User: The target is methionine--tRNA ligase subunit beta from Helicobacter, possibly a single domain of it: MGFLPKSFKQEQKRLKIEDFSKLEIRVGTVIKAEKVPKSSKLLCLQVDFGLETRQILSGIAKYYKPEELIGKQVCALVNLEPKKMLGLESEGMILTAGGVNHLKLIAPIGHINNGAHIE

The starting antibody Fv is: VH: EVQLVESGGGLVQPGRSLRLSCTASGFTFSDYSMSWVRQAPGKGLEWVAEIKNKKENYHTEYAESVKGRFTISRDDSKSIVYLQMNSLRTEDTALYYCTRVDTLLHPQYHFRVKAMAVWGKGTTVTVSS VL: DIQMTQSPSSVSASVGDRVTITCRASQSVEIDLNWYQQKPGKAPKLLIYAGDQRHSGVPSRFSGSGSGTDFTLTISSLQPEDFASYFCQQANSDRETFGGGTKVEME

The two are predicted to dock like this:
């Protein structure tokens, strides 16, 4: 068994730019938002990406009411495998910032066309 | 290093009382909910009690099997969780684990789930006449 | 209280086998379902949280799935260190409950 260093810290993981290029992140507009039945945590969003609209589930119900999201632009990762939760399909992941007590949606500073690529 | 160290277990007669302590180190104790889980010899895990952190007003919750007999408490200045066990019964015989309850993020959906991410080694309570 | 029914209670398996363990809740727990591993004489260790999320340091051969009432833990290719007991646990309600456990034994 090898000798461990007296002190070591978790090394920061580093990515190549090619790893970022695997992500397809797009701007979309929330055109419909509802609480998911029998869930205190999930909103079901319909997000318009220009050429398509996607249903995306997001656990932001504690931080946002559905009505305040209608018409807002958001950023979403759109090349995730679709997943069902509580019988509903989710076709992406809404990007957020924050910790345990705070959560904010990520959006463009100004309006841009739906489907705009984030790079 | 994150650690939880339980103490205060022992052999007691039915009807008596015992107080368990769990000393926490290596993390900001006051940020976390804490719980007790017990395991009777050769049996599964049974949740016993939980105490929330200060932000959640130290709310407590108990398993039905111990409610009214056990009291969970904490001293944030000492980083200690206690379990006061009164009116002990033979079915309370178990290894008692202290756990740190983390609120973990689901990265895709951004909601949080409670999970017992850190466990002590446990302290044995034997209730026997 | 929400009852958690775990099956099977035990399974005999060999290194390399796929092992599947199921957990059913008496009512919906959404995705507030966790899986723990316990080796003999050791404290439990968190494996999977929120139905399908591996906790830090958990090998990719462990996967979880399900939502609502029906959940599954899968070990895709059993390793020698995986012979242990496995427990599901719901954290949807204030009174959390564990399943009865599944012992995975060497055949």
């Amino acid at each position: 068994m090898g000798f461990l260093p007296k002190s070591f810290k978790q090394e920061q993981k580093r990515l190549k730019i090619e790893d970022f290029s695997k992500l397809e992140i797009r701007v979309g507009t929330v055109i419909k938002a509802e609480k998911v039945p029998k869930s205190s945590k999930l909103l079901c969003l319909q997000v318009d990406f220009g050429l398509e609209t996607r249903q995306i589930l997001s656990g932001i119900a504690k931080y946002y009411k559905p009505e305040e999201l209608i018409g807002k632009q958001v950023c979403a990762l759109v090349n995730l495998e679709p997943k069902k939760m509580l019988g509903l399909e989710s076709e992406g992941m809404i990007l957020t910032a924050g910790g345990v007590n705070h959560l904010k949606l990520i959006a463009p500073i100004g309006h841009i066309n739906n489907g705009a690529h984030i790079e | 290093e994150v650690q939880l160290v339980e103490s205060g277990g022992g052999l007691v007669q039915p009807g008596r009382s015992l107080r368990l302590s769990c000393t926490a180190s290596g993390f900001t104790f006051s940020d976390y909910s804490m719980s007790w889980v017990r395991q009777a010899p050769g049996k599964g895990l049974e949740w016993v009690a939980e105490i929330k952190n200060k932000k959640e007003n130290y709310h407590t919750e108990y398993a039905e099997s111990v409610k009214g007999r056990f009291t969970i408490s904490r001293d944030d200045s000492k980083s200690i969780v206690y379990l006061q066990m009164n009116s002990l019964r033979t079915e309370d015989t178990a290894l008692y684990y202290c756990t740190r309850v983390d609120t973990l993020l689901h990265p895709q959906y951004h909601f949080r789930v409670k999970a017992m991410a850190v466990w002590g080694k446990g302290t044995t309570v034997t209730v026997s006449s | 209280d929400i009852q958690m029914t775990q099956s099977p209670s035990s399974v005999s398996a060999s290194v390399g086998d796929r092992v599947t363990i199921t957990c059913r809740a008496s009512q919906s727990v959404e995705i507030d379902l966790n899986w723990y591993q316990q080796k003999p004489g050791k404290a439990p260790k968190l494996l999977i949280y929120a139905g399908d999320q591996r906790h830090s340091g958990v090998p990719s051969r462990f996967s979880g799935s399900g939502s609502g009432t029906d959940f599954t833990l899968t070990i895709s290719s059993l390793q020698p260190e995986d012979f242990a007991s496995y427990f599901c646990q719901q954290a949807n309600s204030d009174r959390e409950t564990f399943g009865g456990g599944t012992k995975v034994e060497m055949e």

Where does it sit on the target?

Expert: All structures here are predicted, and every verdict on binding is computed from their interfaces rather than measured. Numbering runs sequentially along each chain, and antibody residues are marked VH or VL.

CDR-H3, from VH Q108 to VH R112, lies across a surface that includes target K41, L42, L57, G59, M85, I94 and V100. Alongside it, VL I31 touches target M85, while VL D32 and VL D52 form salt bridges with target K41 and K83, respectively. Each step is compared with the reference, meaning the best design so far.

User: What does VL D32Y, in CDR-L1, do?

Expert: It is predicted to be neutral, so the starting design remains the reference. The salt bridge to target K41 gives way to a tyrosine that hydrogen-bonds to the lysine and rests against it. VH R112 also loses its backbone hydrogen bond to that lysine. The new contacts may roughly offset the lost ones.

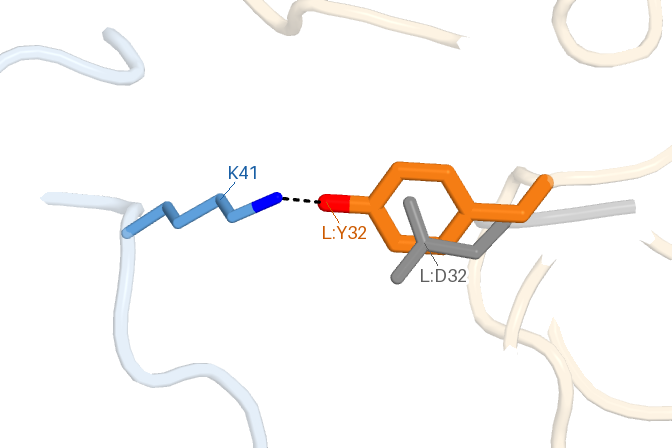
VL D32Y beside target K41, with the old side chain in gray, the new one in orange and the target in blue. The close-ups each come from a single predicted structure, whose polar contacts are dashed; the text goes by what most predictions agree on, which may be fewer bonds.

User: What about VH H110N, in CDR-H3?

Expert: This mutation is predicted to boost binding greatly, and the variant becomes the reference. Histidine hydrogen-bonds to the backbone of target I94 and leans on target T96. Asparagine keeps the backbone bond and trades the threonine contact for a hydrogen bond to target S58. Its small amide can both donate and accept, which plausibly suits these polar partners.

Neighboring contacts shift too. VH Q108 moves from target M93 to K83, and VH Y109 gains a hydrogen bond to the backbone of target K84. VH F111 loses contact with target G59, and VH R112 loses its bond to the backbone of target G99.

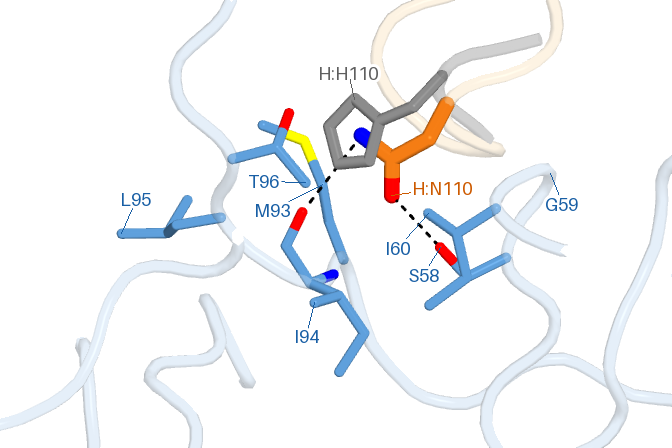
VH H110N among target S58, G59, I94 and T96.

User: How does VH F111Y, at the next loop position, fare?

Expert: It is expected to help, and it joins VH H110N in the reference. Both rings lie against target K41, L42 and M85, whose side chains offer a largely nonpolar surface. The added hydroxyl has no evident bonding partner, so the contacts do not explain the gain.

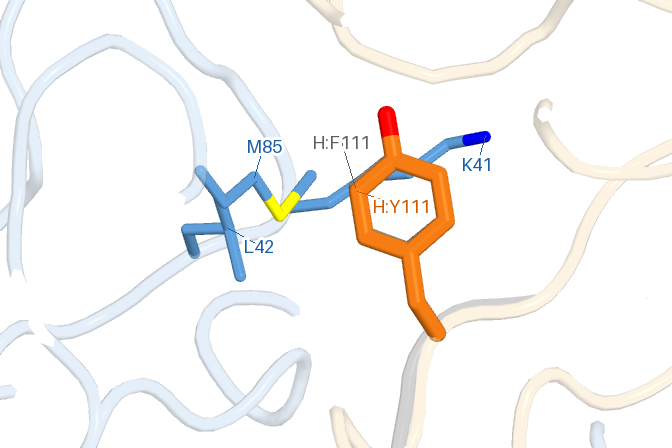
VH F111Y with target K41, L42 and M85.

User: And VH Y109D, in the same loop?

Expert: That is predicted to destabilize the complex and is not kept. Aspartate preserves the backbone-to-backbone hydrogen bond with target G59 and still touches target M85, but lacks the tyrosine's contact with target L57. The framework residue VL S67 also loses its contact with target M85 and its bond to the backbone of target L86. A charge beside leucine and methionine is probably costly, since they cannot replace the water it sheds.

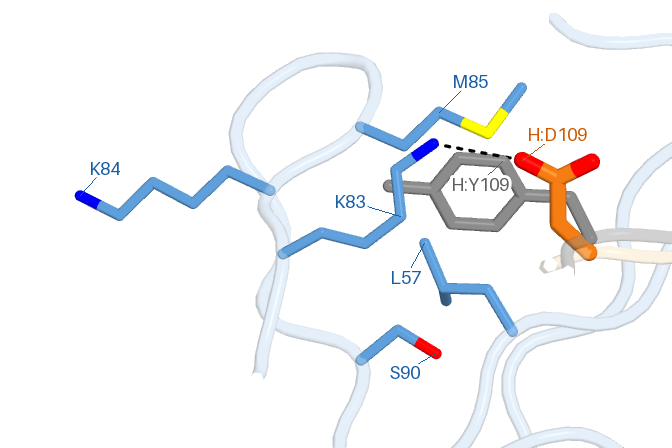
VH Y109D with target L57, K83, K84 and M85.

User: What happens with VH P107R, earlier in CDR-H3?

Expert: By the model, the variant is about as likely to bind as the reference, which stays as it is. Proline only grazes target M93, and arginine does the same. With so little contact, this position seems able to absorb a big change in size and charge.

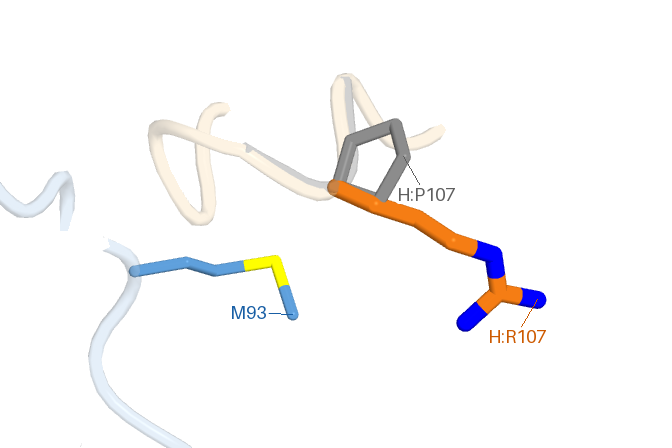
VH P107R near target M93.

User: How about VL I31T, in CDR-L1?

Expert: It is expected to hurt, so isoleucine stays. Threonine still meets target M85, but it is smaller and more polar, and likely a poorer partner for methionine. Next door, VL E30 gains a hydrogen bond to the backbone of target S40 and loses contact with target L86.

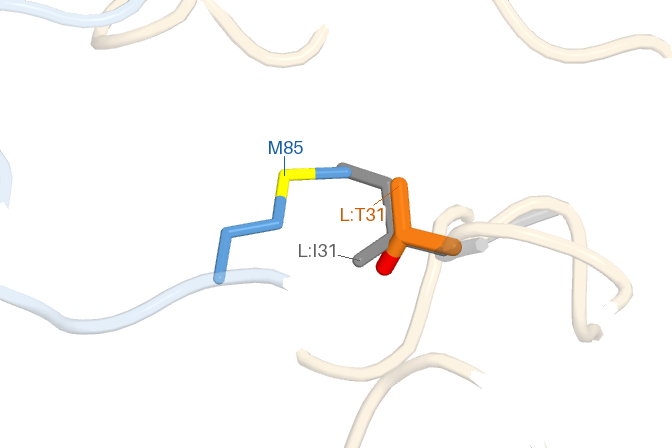
VL I31T beside target M85.

User: Back in CDR-H3, what does VH N110D do?

Expert: The mutation is predicted to be deleterious, and the reference keeps asparagine. Aspartate retains the hydrogen bond to target S58 and now touches and bonds to target T96, but the bond to the backbone of target I94 disappears. VL S67 also parts from target M85. Histidine and asparagine can donate a side-chain hydrogen bond, whereas charged aspartate cannot, so the missing donor or the added charge may be responsible.

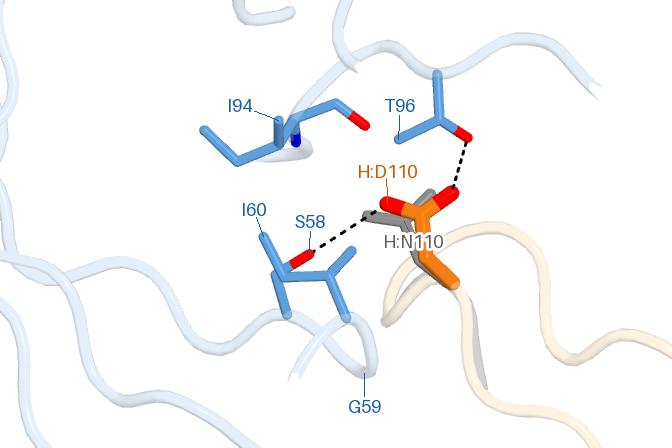
VH N110D among target S58, G59, I94 and T96.

User: What is the prediction for VL I31M?

Expert: It is predicted to diminish binding and is set aside. Methionine touches target M85 as isoleucine does, while VH R112 loses a contact with target G99. These contacts do not clearly explain the result. Taken with the threonine variant, it suggests that both the shape and the nonpolar character of isoleucine matter.

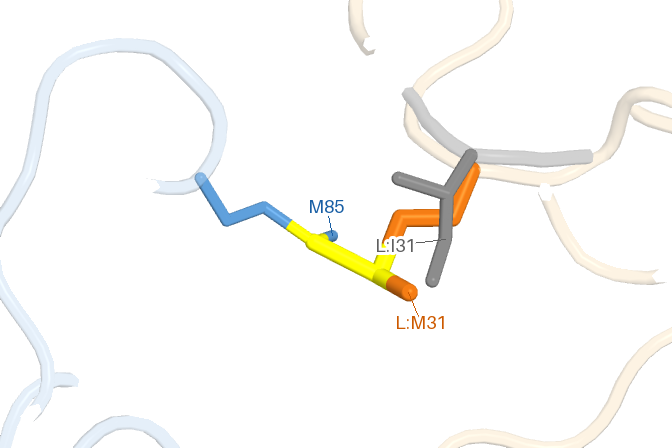
VL I31M next to target M85.

User: And VH Y109V?

Expert: This step is predicted to be neutral, leaving the reference unchanged. Valine keeps the main-chain hydrogen bond with target G59 and the contact with target M85. It does not reach target L57, and VH Y111 slips off target M85. Aspartate also misses target L57, so its penalty more likely comes from its charge than from that missing contact.

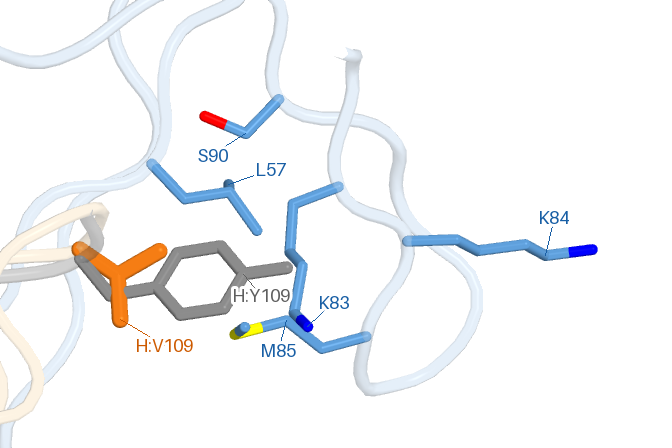
VH Y109V with target L57, K83, K84 and M85.

User: What does VH R112E, a charge reversal in CDR-H3, do?

Expert: It is expected to neither help nor hurt, and is not carried forward. Like arginine, glutamate bonds through its backbone to target K41 and touches target V100. It leaves target G99, forms a salt bridge with target K62, and both hydrogen-bonds to and rests against target Y63. VL S67 loses contact with target M85. The new polar bonds may only repay the lost contacts and the cost of pulling a carboxylate from water.

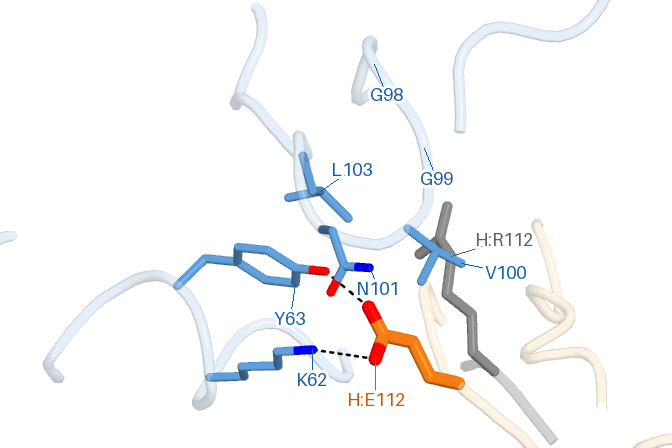
VH R112E with target K62, Y63, G99 and V100.

User: How does VH R112Y compare with the reference?

Expert: It is predicted to stabilize the complex, and the reference now carries it along with VH H110N+F111Y. Tyrosine preserves the backbone bond to target K41 and the contacts with target G99 and V100, and adds a hydrogen bond to the backbone of target V100. An uncharged ring with a polar tip plausibly suits this target loop, since it can lie against the surface while bonding to the main chain.

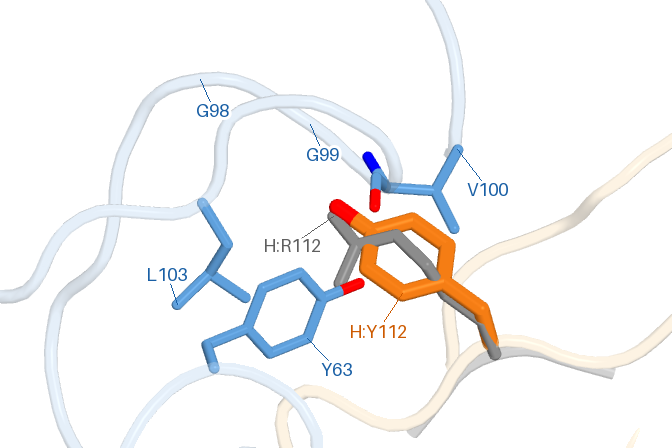
VH R112Y with target Y63, G99, V100 and L103.

User: What does VH Y109V do on this new background?

Expert: Again it is predicted to be neutral, and tyrosine stays. Valine holds on to target G59 and M85 but not L57, and VH Y111 loses target M85. This time VH Q108 and VL E30 gain hydrogen bonds to the backbones of target E81 and S40, respectively, with no net benefit.

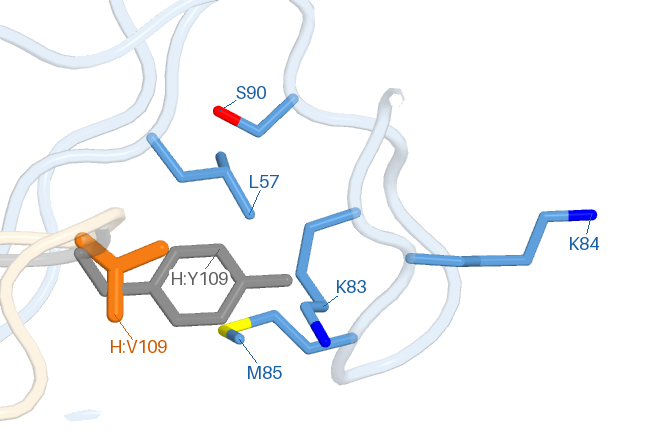
VH Y109V near target L57, K83, M85 and S90.

User: And VH Y112D?

Expert: By the model, this variant is less likely to bind, so the reference stands. Aspartate keeps the backbone bond to target K41, still touches target V100 and gains a hydrogen bond to target Y63. It gives up the contact with target G99 and the bond to the backbone of target V100.

Elsewhere, VH N110 gains a bond to target T96, but VH K55 in CDR-H2 leaves target N101, and VH Q108 leaves target K83. The short side chain probably cannot cover the target loop as tyrosine does.

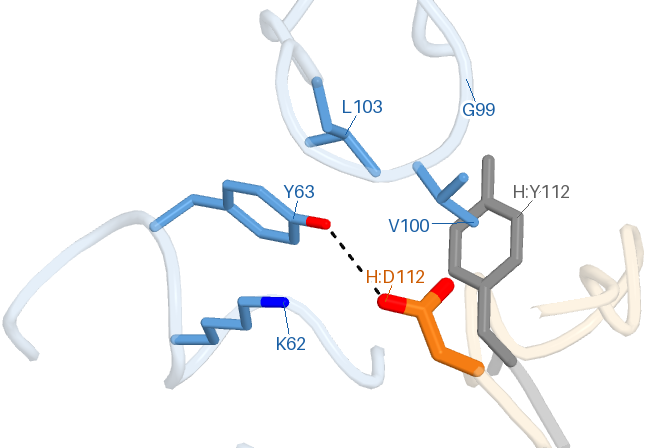
VH Y112D with target K62, Y63, G99 and V100.

User: What about VH Y109L?

Expert: It is expected to make little difference to binding and is not adopted. Like valine, leucine keeps the bond to target G59 and the contact with target M85 but misses target L57, while VH Y111 loses target M85. VH Q108 and VL E30 again bond to the backbones of target E81 and S40, and VL S67 replaces VL E30 against target L86. A smaller nonpolar side chain appears sufficient here.

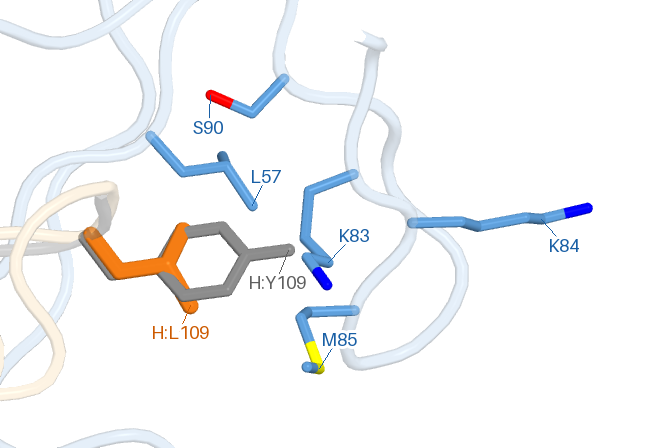
VH Y109L with target L57, K83, K84 and M85.

User: How does VH Y111D fare?

Expert: It is predicted to diminish binding sharply, and tyrosine is retained. Aspartate still touches target K41 and even forms a salt bridge with it, but the ring's contacts with target L42 and M85 vanish. VL E30 gains a bond to the backbone of target S40. The new polar contacts apparently fall well short of replacing an aromatic ring on this hydrophobic patch.

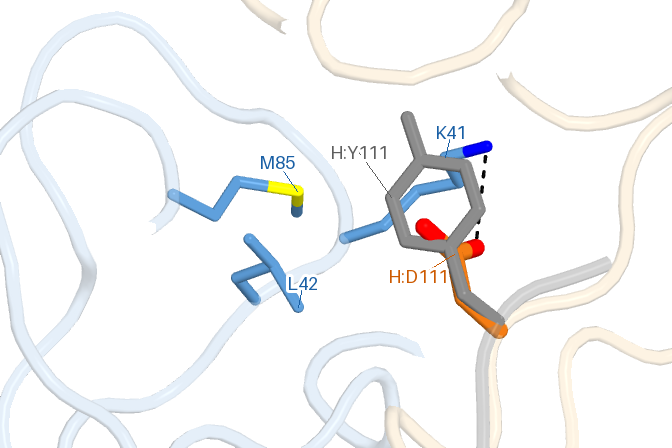
VH Y111D with target K41, L42 and M85.

User: What happens with VH Y109E?

Expert: It is expected to hurt, so the reference is unchanged. Glutamate keeps the main-chain bond with target G59 and touches target M85, but not L57. VH Y111 loses target M85, and VH Q108 gains a bond to the backbone of target E81. Valine and leucine show much the same pattern without a penalty, which points to negative charge as the likely cause.

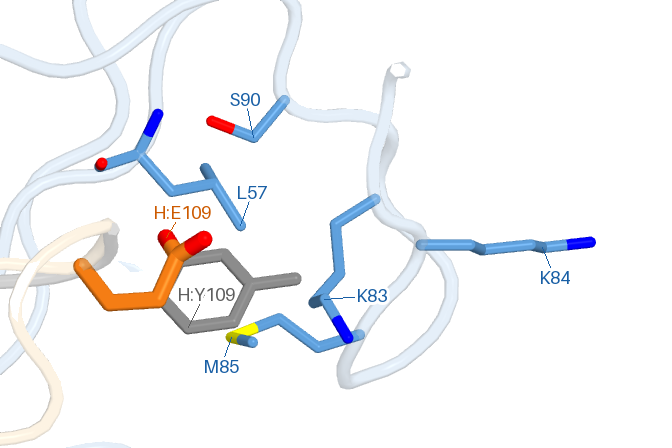
VH Y109E with target L57, K83, K84 and M85.

User: Which design ranks highest overall?

Expert: The variant carrying VH H110N+F111Y+R112Y, with VL unchanged. By the model, it is far more likely to bind than the starting design, and its interface is predicted with confidence.

Its sequence is: VH: EVQLVESGGGLVQPGRSLRLSCTASGFTFSDYSMSWVRQAPGKGLEWVAEIKNKKENYHTEYAESVKGRFTISRDDSKSIVYLQMNSLRTEDTALYYCTRVDTLLHPQYNYYVKAMAVWGKGTTVTVSS VL: DIQMTQSPSSVSASVGDRVTITCRASQSVEIDLNWYQQKPGKAPKLLIYAGDQRHSGVPSRFSGSGSGTDFTLTISSLQPEDFASYFCQQANSDRETFGGGTKVEME

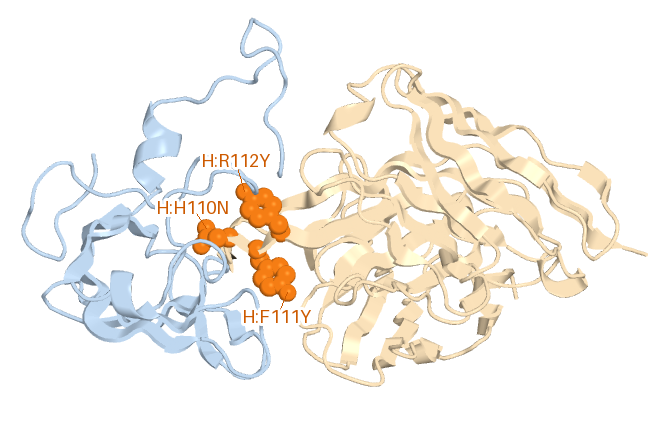
The whole final complex, with the target in pale blue, the antibody in pale orange and the side chains that differ from the start as orange spheres.

User: What does this target want from a binder?

Expert: The predictions favor an uncharged stretch from VH 109 to VH 112 carrying the interface. Asparagine does best at VH 110, bonding to target S58 and the backbone of target I94. VH 111 calls for an aromatic ring, preferably tyrosine, over target K41, L42 and M85. Tyrosine also leads at VH 112, along target G99 and V100. VH 109 bonds to target G59 through its backbone and accepts tyrosine, valine or leucine.

Around that core, the predictions favor isoleucine at VL 31 against target M85. VL 32 can meet target K41 with aspartate or tyrosine, and VH 107 tolerates arginine. The salt bridge from VL D52 to target K83 persists, though no mutation tests its worth.

The changes to avoid are aspartate anywhere from VH 109 to VH 112, above all at VH 111, glutamate at VH 109, and threonine or methionine at VL 31. Although lysines surround the site, the predictions favor well-fitted nonpolar contacts and hydrogen bonds from neutral side chains over added salt bridges.